# Nanobody substitutions against an IS200/IS605 family transposase

The target was an IS200/IS605 family transposase from Chloroflexota.

Target sequence, possibly a single domain: MPFWRNYYHIVWATKNREPFITPTIEPRLFAYIVRKSAELGAYVYAIDGWTEHTHAVAAIPPHVAVSHWVKTIKGASSHDLNQQGLPSHFAWQRGYGVLTLGQR

Starting nanobody, numbered sequentially along the chain like the target: EVQLQASGGGFVQPGGSLRLSCAASGATFSNSLIGWFRQAPGKEREFVSAILVGKKEYHYYADSVKGRFTISRDNSKNTVYLQMNSLRAEDTATYYCAWKQRSSSGIIYRYWGQGTQVTVSS

Folding the sequences together gives this model.
């Protein structure tokens, strides 16, 4: 397990905050994000959300920009869901929020 | 404190009907996702149906129950119902009421009720 002391709390929303993240879709979406994050060398400690947003606590390696992680996760996850027709027009809102969760 | 009371389970023949109820105390349904999960012996808990209460109301169903189950609510009784029609043996499970609530500060709370048994058998 990598030892990065800086953890990030990242938040992003569905397009126009539509409630696209249904109870049927949520487990697939979260599992996909965790797997895709691992491909980037990141580790997701926690992921949760509501029907119109997702937040994650992740350790992202220093050579991966947080913005790149977010862009990759959002792009890949929306593509995956749309490929499955769940929903047929799933989209994320542009942008994200980030806070560092580190030392006091 | 939110408390959830699930009821309405029982024994029924294939093709029969049951109505499950989930009564909540300690909170209203505003800004809530309330619904049902089920777990058969030796299987993972799975999503069945849910209702999202907010500016709009949305109803969600697992593919395996669409067209047979209907979720509804009675706001005056703070209760959510699952009408289960055309029941099949594979619907046999313990059914759990679940509530996901978002506070005004954005904190998400999750609550589970006790299960109610549904058995579909000849």
């Amino acid at each position: 397990m990598p030892f990065w002391r800086n953890y990030y709390h990242i938040v992003w929303a569905t397009k126009n905050r539509e409630p696209f993240i249904t109870p049927t879709i949520e487990p697939r979406l979260f599992a996909y994000i965790v797997r895709k994050s691992a491909e980037l060398g990141a580790y997701v400690y926690a992921i949760d959300g509501w029907t119109e947003h997702t937040h994650a606590v992740a350790a992202i390696p220093p050579h991966v920009a947080v913005s790149h992680w977010v862009k990759t996760i959002k792009g890949a996850s929306s593509h995956d869901l749309n490929q499955q027709g769940l929903p047929s027009h799933f989209a994320w809102q542009r942008g994200y929020g980030v806070l560092t969760l580190g030392q006091r | 404190e939110v408390q959830l009371q699930a009821s309405g389970g029982g024994f029924v023949q294939p093709g029969g009907s049951l109505r499950l109820s989930c009564a909540a105390s300690g909170a209203t349904f505003s800004n809530s996702l309330i619904g049902w999960f089920r777990q058969a012996p030796g299987k993972e808990r799975e999503f069945v149906s849910a209702i999202l209460v907010g500016k709009k109301e949305y109803h969600y169903y697992a593919d395996s129950v669409k067209g047979r189950f209907t979720i509804s609510r009675d706001n005056s009784k703070n209760t959510v119902y699952l009408q289960m029609n055309s029941l099949r043996a594979e619907d046999t499970a313990t059914y759990y009421c679940a509530w996901k609530q978002r506070s005004s500060s954005g904190i998400i709370y999750r609550y589970w009720g006790q299960g109610t048994q549904v058995t579909v058998s000849s």

Every structure and binding outcome here came from computation rather than experiment.

## Asn52, Gly102 and Ile110

The first design put asparagine in place of the binder's Leu52 in CDR2, with glycine in place of Arg102 and isoleucine in place of Arg110 in CDR3. Predicted binding was weaker. Neither this design nor the starting one could be placed reliably on the target, so contacts offered no explanation. The starting nanobody remained the parent sequence.

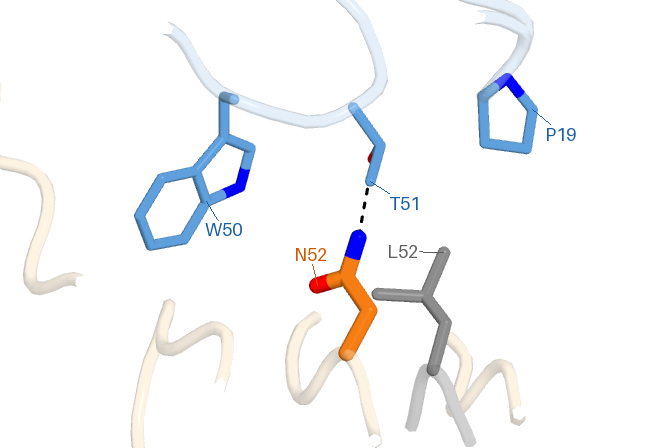
Asparagine in place of Leu52 with target Pro19, Trp50 and Thr51, showing the old side chain in gray, the new one in orange and the target's residues in blue. Only one of the repeated predictions is pictured each time, with dashes for its possible hydrogen bonds; only those that persist from model to model count as bonds in the text.

## Ile32 and Val108

With isoleucine in place of Ser32 in CDR1 and valine in place of Ile108 in CDR3, predicted binding was essentially unchanged. The binder's position stayed uncertain, and the parent sequence was retained.

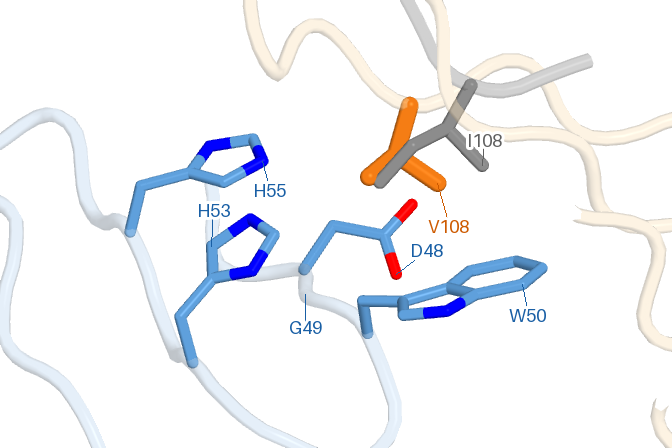
Valine in place of Ile108, with target Asp48, Gly49, Trp50, His53 and His55.

## Val52 and Met100

A design with valine in place of Leu52 and methionine in place of Lys100 in CDR3 underperformed in silico. Again there was no dependable interface to interpret, and neither substitution was kept.

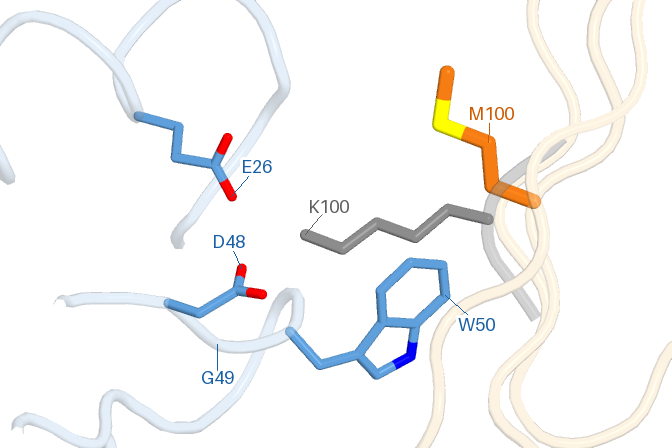
Methionine in place of Lys100, with target Glu26, Asp48, Gly49 and Trp50.

## Arg52 and Thr53

Arginine in place of Leu52 and threonine in place of Val53, both in CDR2, made predicted binding stronger. A defined binding mode emerged. The binder's Arg52 formed a salt bridge with target Glu52, and both hydrogen-bonded to and rested against target Thr51. Thr53 made no consistent contact. A long, positive side chain plausibly suited this polar, acidic loop, although the substitutions were not tested separately. This design became the parent sequence.

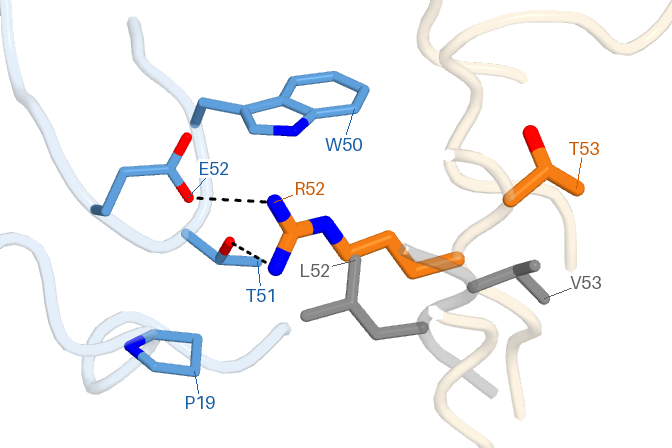
Arginine in place of Leu52 and threonine in place of Val53, with target Pro19, Trp50, Thr51 and Glu52.

## Ile32, Thr102 and Tyr110

This design combined isoleucine in place of Ser32, threonine in place of Arg102 and tyrosine in place of Arg110. Predicted binding was much weaker, and the complex lost its defined arrangement.

In the parent sequence, Ser32 had grazed target Trp50. Arg102 had lain against target Trp50 and His53, close to the like charge of target Arg17, while Arg110 had formed salt bridges with target Glu26 and Asp48. Removing a positive partner from that acidic patch was one possible cause of the decline.

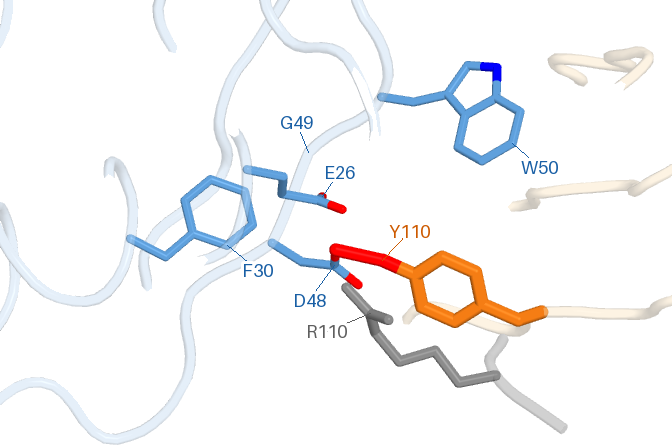
Tyrosine in place of Arg110, with target Glu26, Phe30, Asp48, Gly49 and Trp50.

## Phe31, Phe100 and Phe102

Phenylalanine in place of each of Asn31 in CDR1, Lys100 and Arg102 was computed to be highly unfavorable. No reliable complex remained.

Asn31 had only brushed target Trp50, but Lys100 had been central. It paired with target Glu26 and Asp48, hydrogen-bonded to the backbone of target Gly49 and lay along Trp50. An aromatic ring could supply packing but neither the charge nor the hydrogen bond, which may have outweighed any benefit of more hydrophobic surface.

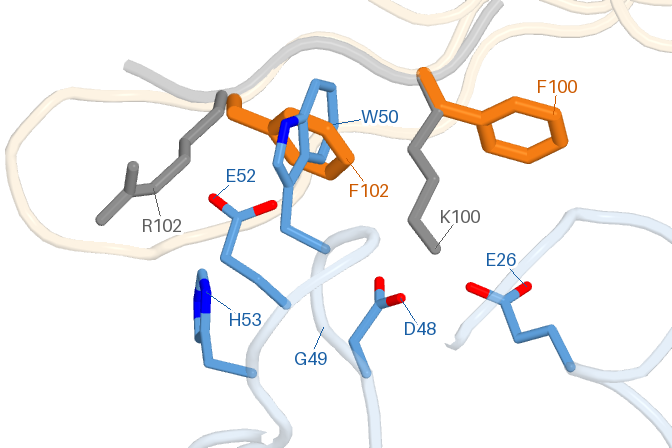
Phenylalanine in place of Lys100 and Arg102, overlaid on the parent's pose, with target Glu26, Asp48, Gly49, Trp50, Glu52 and His53.

## Ile52

With isoleucine in place of the binder's Arg52 as the only substitution, predicted binding was sharply reduced. The model no longer settled on a placement. Isoleucine could reproduce neither the salt bridge to target Glu52 nor the hydrogen bond to target Thr51, suggesting that this parent sequence relied on those interactions.

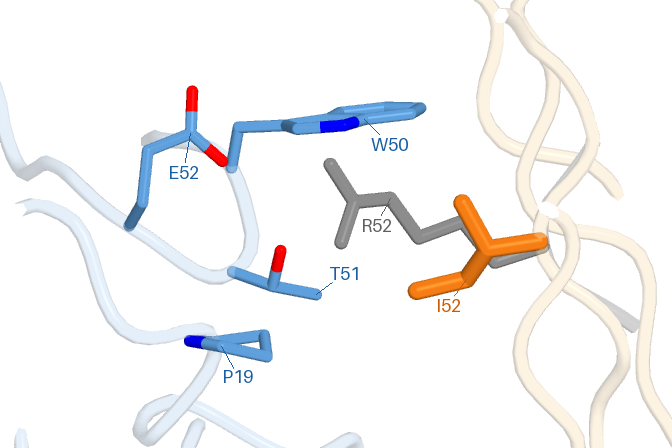
Isoleucine in place of Arg52, with target Pro19, Trp50, Thr51 and Glu52.

## Arg32

Arginine in place of Ser32 underperformed badly in silico and left the binding mode unresolved. Serine's glancing contact with target Trp50 did little to explain so large a loss. The bulky, charged replacement may have crowded the interface or disturbed CDR1.

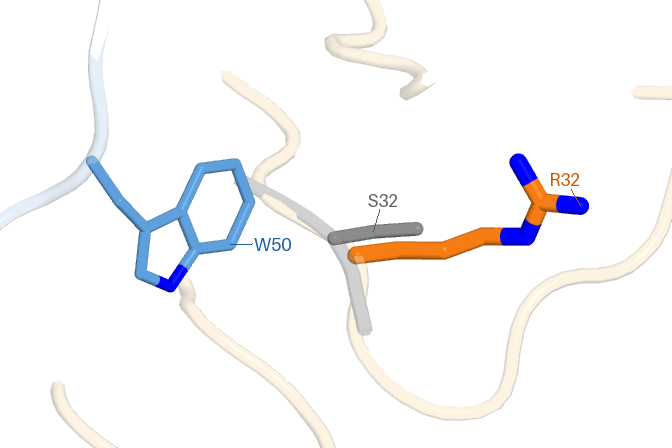
Arginine in place of Ser32, overlaid on the parent's pose, with target Trp50.

## Gly32, Lys52 and Leu108

Predicted binding was far weaker with glycine in place of Ser32, lysine in place of Arg52 and leucine in place of Ile108. The binder could no longer be positioned with confidence. Lysine kept the charge but lacked arginine's reach toward target Thr51 and Glu52, and leucine changed the shape of a side chain that had rested on target Gly49. Either change, or a more flexible CDR1, could have been responsible.

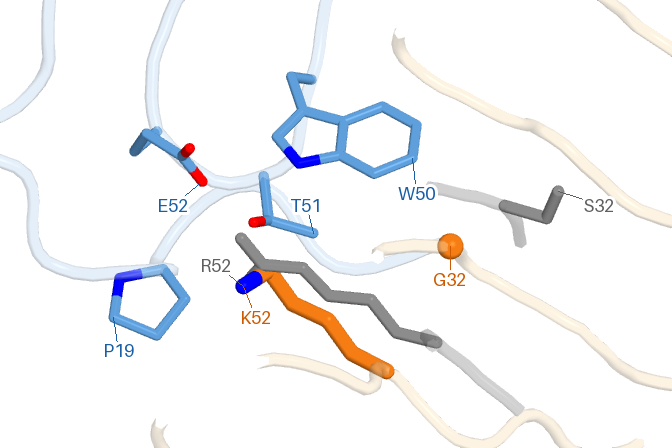
Lysine in place of Arg52 and glycine in place of Ser32, with target Pro19, Trp50, Thr51 and Glu52.

## Ile33, Ile52 and Thr103

Isoleucine in place of Leu33 in CDR1, isoleucine in place of Arg52 and threonine in place of Ser103 in CDR3 together improved predicted binding. The binder's Ile52 gave up arginine's polar contacts and packed against target Pro23, as the binder's Ala50 now did too. Ile33 kept leucine's contact with target Trp50, which the binder's Ile108 also reached. Position 103 had no lasting contact before or after.

Ile52 alone had been very unfavorable, so its effect depended on its companions. The combination apparently allowed nonpolar packing around the proline to replace the salt bridge. All three substitutions entered the parent sequence.

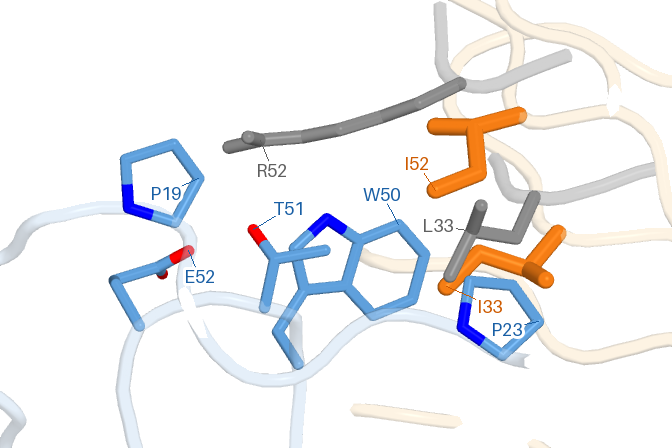
Isoleucine in place of both Arg52 and Leu33, with target Pro19, Pro23, Trp50, Thr51 and Glu52.

## Glu102

Glutamate in place of Arg102 was computed to be strongly unfavorable, and no well-defined interface survived. In this parent sequence, Arg102 packed against target Trp50 and supplied the salt bridge to target Glu52. Reversing its charge probably turned that attraction into repulsion.

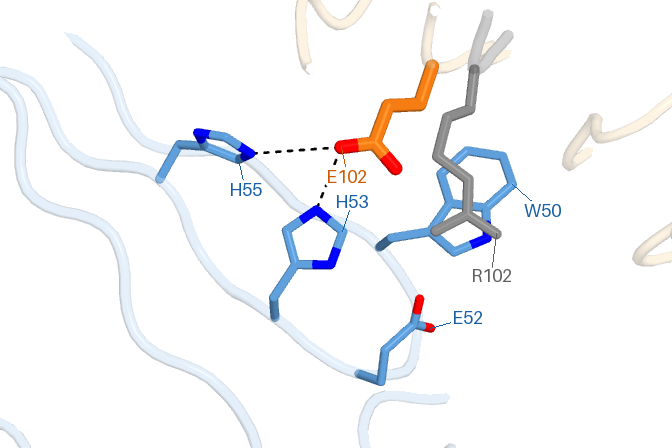
Glutamate in place of Arg102, with target Trp50, Glu52, His53 and His55.

## Leu33

Restoring leucine in place of Ile33 greatly reduced predicted binding and made the placement uncertain. This isolated Ile33 as important in the Ile52 background. Both isomers had contacted target Trp50 in earlier designs, so contacts alone did not explain the difference. Isoleucine's branch near the backbone may have fitted the rearranged interface better.

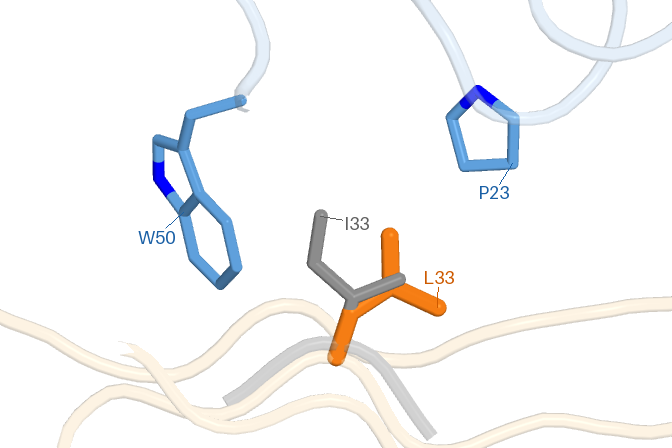
Leucine in place of Ile33, with target Pro23 and Trp50.

## Gly33 and Asp100

A design carrying glycine in place of Ile33 and aspartate in place of Lys100 underperformed by a wide margin in silico. It had no dependable binding mode. Glycine removed a side chain from target Trp50, and aspartate put a negative charge where lysine had paired with target Glu26 and Asp48. Either could have sufficed.

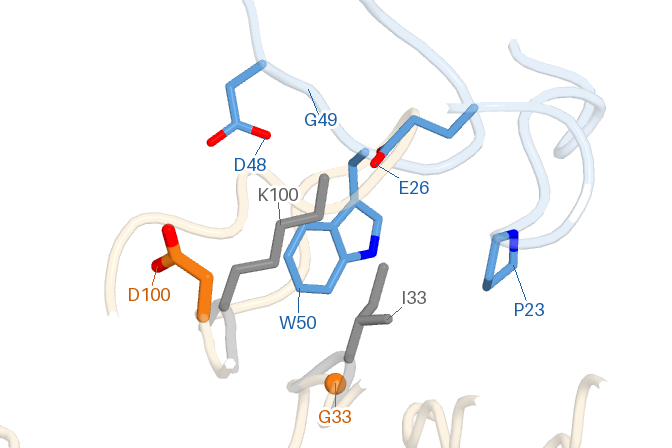
Aspartate in place of Lys100 and glycine in place of Ile33, overlaid on the parent's pose, with target Pro23, Glu26, Asp48, Gly49 and Trp50.

## Lys102

Lysine in place of Arg102 left predicted binding about the same. Like arginine, it lay against target Trp50 and formed a salt bridge with target Glu52. The position therefore seemed to need a long, positive side chain rather than arginine specifically. The parent sequence kept Arg102.

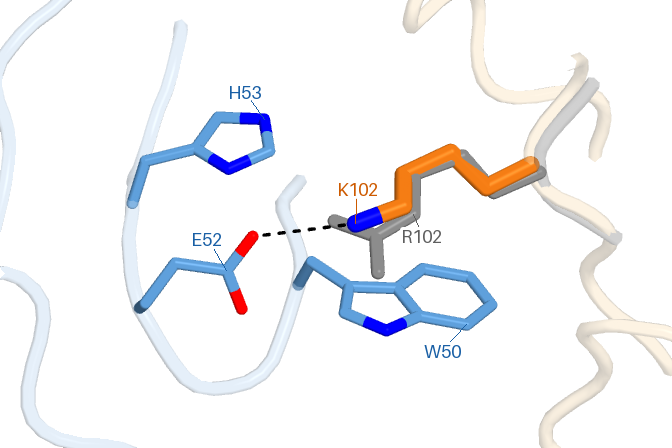
Lysine in place of Arg102, with target Trp50, Glu52 and His53.

## Pro58

With proline in place of Tyr58 in CDR2, the design outperformed the parent sequence in silico. Neither residue touched the target consistently, so contacts did not account for the gain. Proline restricts the backbone and may have steadied the loop. It was carried forward.

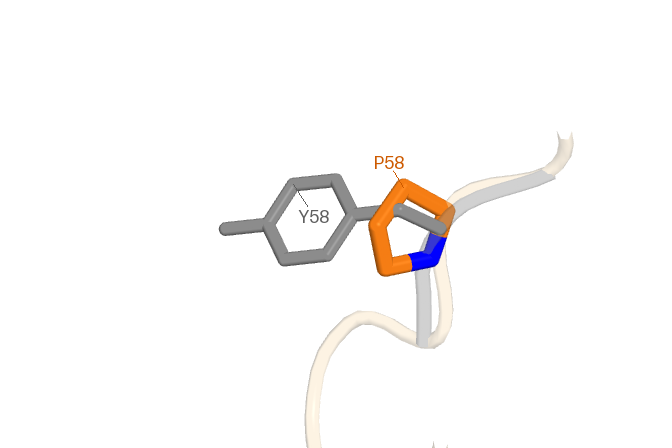
Proline in place of Tyr58, with no target residue near enough to be drawn.

## Arg50 and His102

Arginine in place of the binder's Ala50 in CDR2 and histidine in place of Arg102 made predicted binding much weaker. The complex became ill defined. Alanine had sat against target Pro23, where arginine may have been too large. Histidine, shorter and mostly neutral, was unlikely to preserve the salt bridge to target Glu52, even if it eased repulsion from target Arg17.

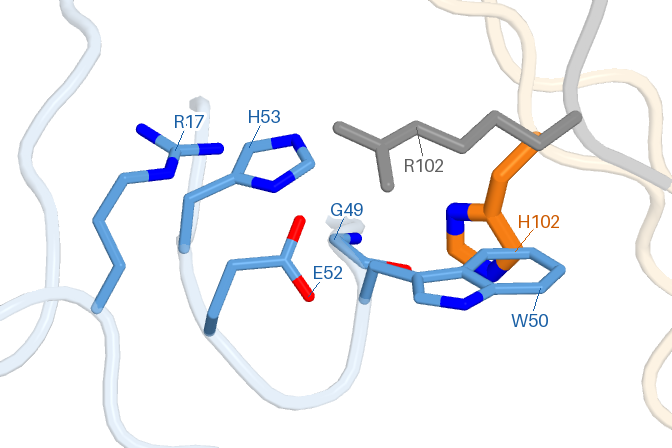
Histidine in place of Arg102, overlaid on the parent's pose, with target Arg17, Gly49, Trp50, Glu52 and His53.

## Arg30 and Arg100

Predicted binding was greatly reduced by arginine in place of both Ser30 in CDR1 and Lys100. Here the binder still had a defined position. Arg100 retained lysine's interactions with target Glu26, Gly49 and Trp50 but lost the salt bridge to Asp48. Position 30 made no steady contact with either side chain. Lysine's compact charged tip may have fitted between the acidic residues better, though an indirect effect of Arg30 could not be excluded.

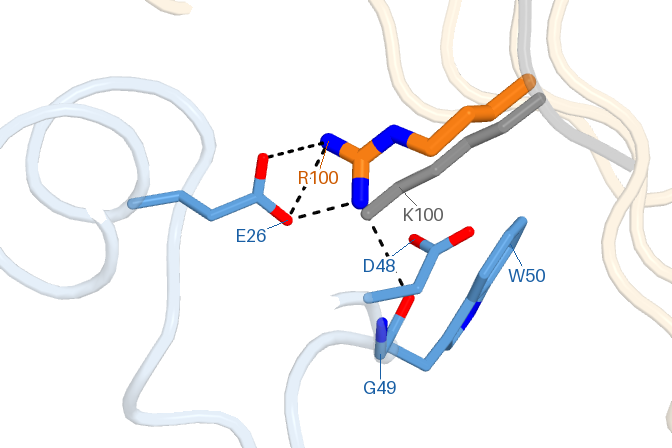
Arginine in place of Lys100, with target Glu26, Asp48, Gly49 and Trp50.

## Tyr31 and Asn108

Tyrosine in place of Asn31 and asparagine in place of Ile108 gave stronger predicted binding. Tyr31, like the asparagine before it, only skimmed target Trp50. Asn108 lost isoleucine's packing on target Gly49, stayed against Trp50 and gained a backbone hydrogen bond to target His55.

Nearby, the binder's Gly106 made a new backbone hydrogen bond to target His53 and its Ile107 packed against target His9 and His55, while Arg110 lost its salt bridge to target Asp48. CDR3 seemed to have settled closer to the target's strands, although neither substitution could be credited alone. Both joined the parent sequence.

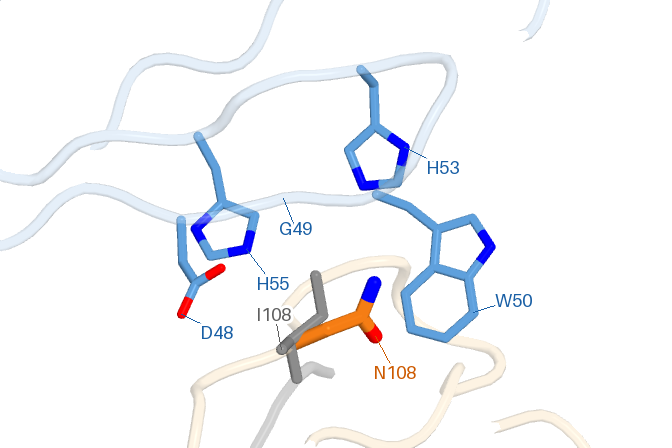
Asparagine in place of Ile108, with target Asp48, Gly49, Trp50, His53 and His55.

## Gln100 and Gln109

Glutamine in place of both Lys100 and Tyr109 in CDR3 was computed to be very unfavorable, leaving no trustworthy placement. Neutral glutamine could not form lysine's salt bridges to target Glu26 and Asp48. It also lacked the broad ring with which Tyr109 had covered target Ala46, Asp48 and His55. Both losses may have contributed, and the parent sequence was retained.

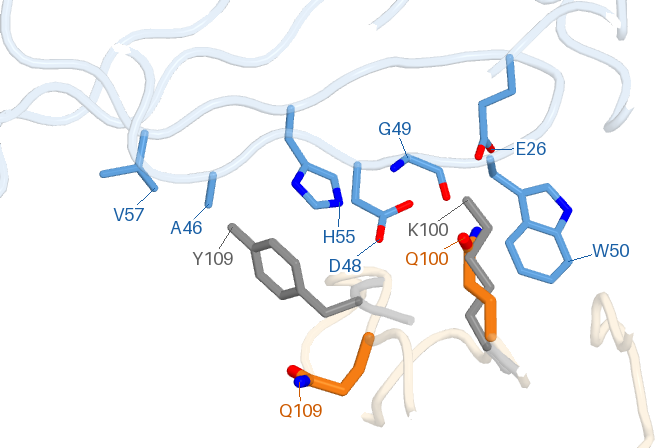
Glutamine in place of Lys100 and Tyr109, overlaid on the parent's pose, with target Glu26, Ala46, Asp48, Gly49, Trp50, His55 and Val57.

## What the predictions favored

The best design carried Tyr31, Ile33, Ile52, Thr53, Pro58, Thr103 and Asn108. Its predicted binding was far stronger than the starting nanobody's, and its interface was modelled with confidence.

Final sequence: EVQLQASGGGFVQPGGSLRLSCAASGATFSYSIIGWFRQAPGKEREFVSAIITGKKEPHYYADSVKGRFTISRDNSKNTVYLQMNSLRAEDTATYYCAWKQRTSSGINYRYWGQGTQVTVSS

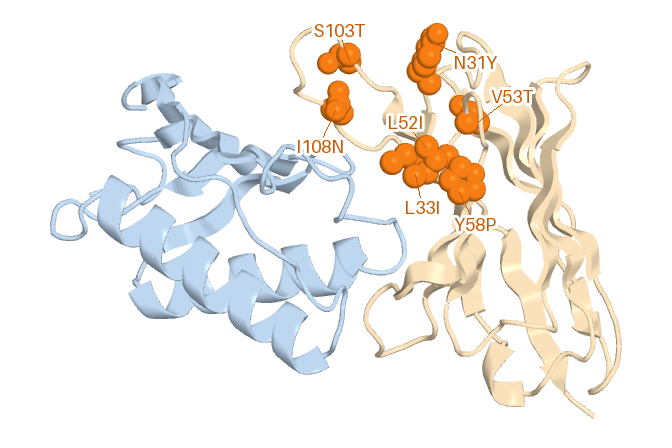
The whole final complex, with the target in pale blue, the binder in pale orange and side chains that differ from the start as orange spheres.

The predictions favored long, positive side chains facing the target's acidic residues. The binder's Lys100 engaged target Glu26, Asp48 and the Gly49 backbone, and every design replacing it did worse, though always alongside other substitutions. Arg110 also paired with target Glu26, while either arginine or lysine at binder position 102 served target Glu52.

They also favored close packing. Target Trp50 was surrounded by the binder's Ile33, Lys100, Arg102 and Asn108. Target Pro23 was met by the small Ala50 and nonpolar Ile52, the latter favored in company with Ile33. Framework residues Phe47 and Tyr60, which were never varied, extended that patch to target Thr24 and, for Tyr60, Thr22. Along the target's strands, the model placed the binder's hydrophobic Ile107 and aromatic Tyr109 against His55 and its neighbors, with backbone hydrogen bonds from binder positions 106, 108 and 110.

The clearest things to avoid, according to the predictions, were a negative charge at binder position 102, arginine at 32, and leucine at 33 alongside Ile52. Combined substitutions also argued, less directly, against bulk at binder position 50 and against removing the charges at 100 and 110 or the ring at 109.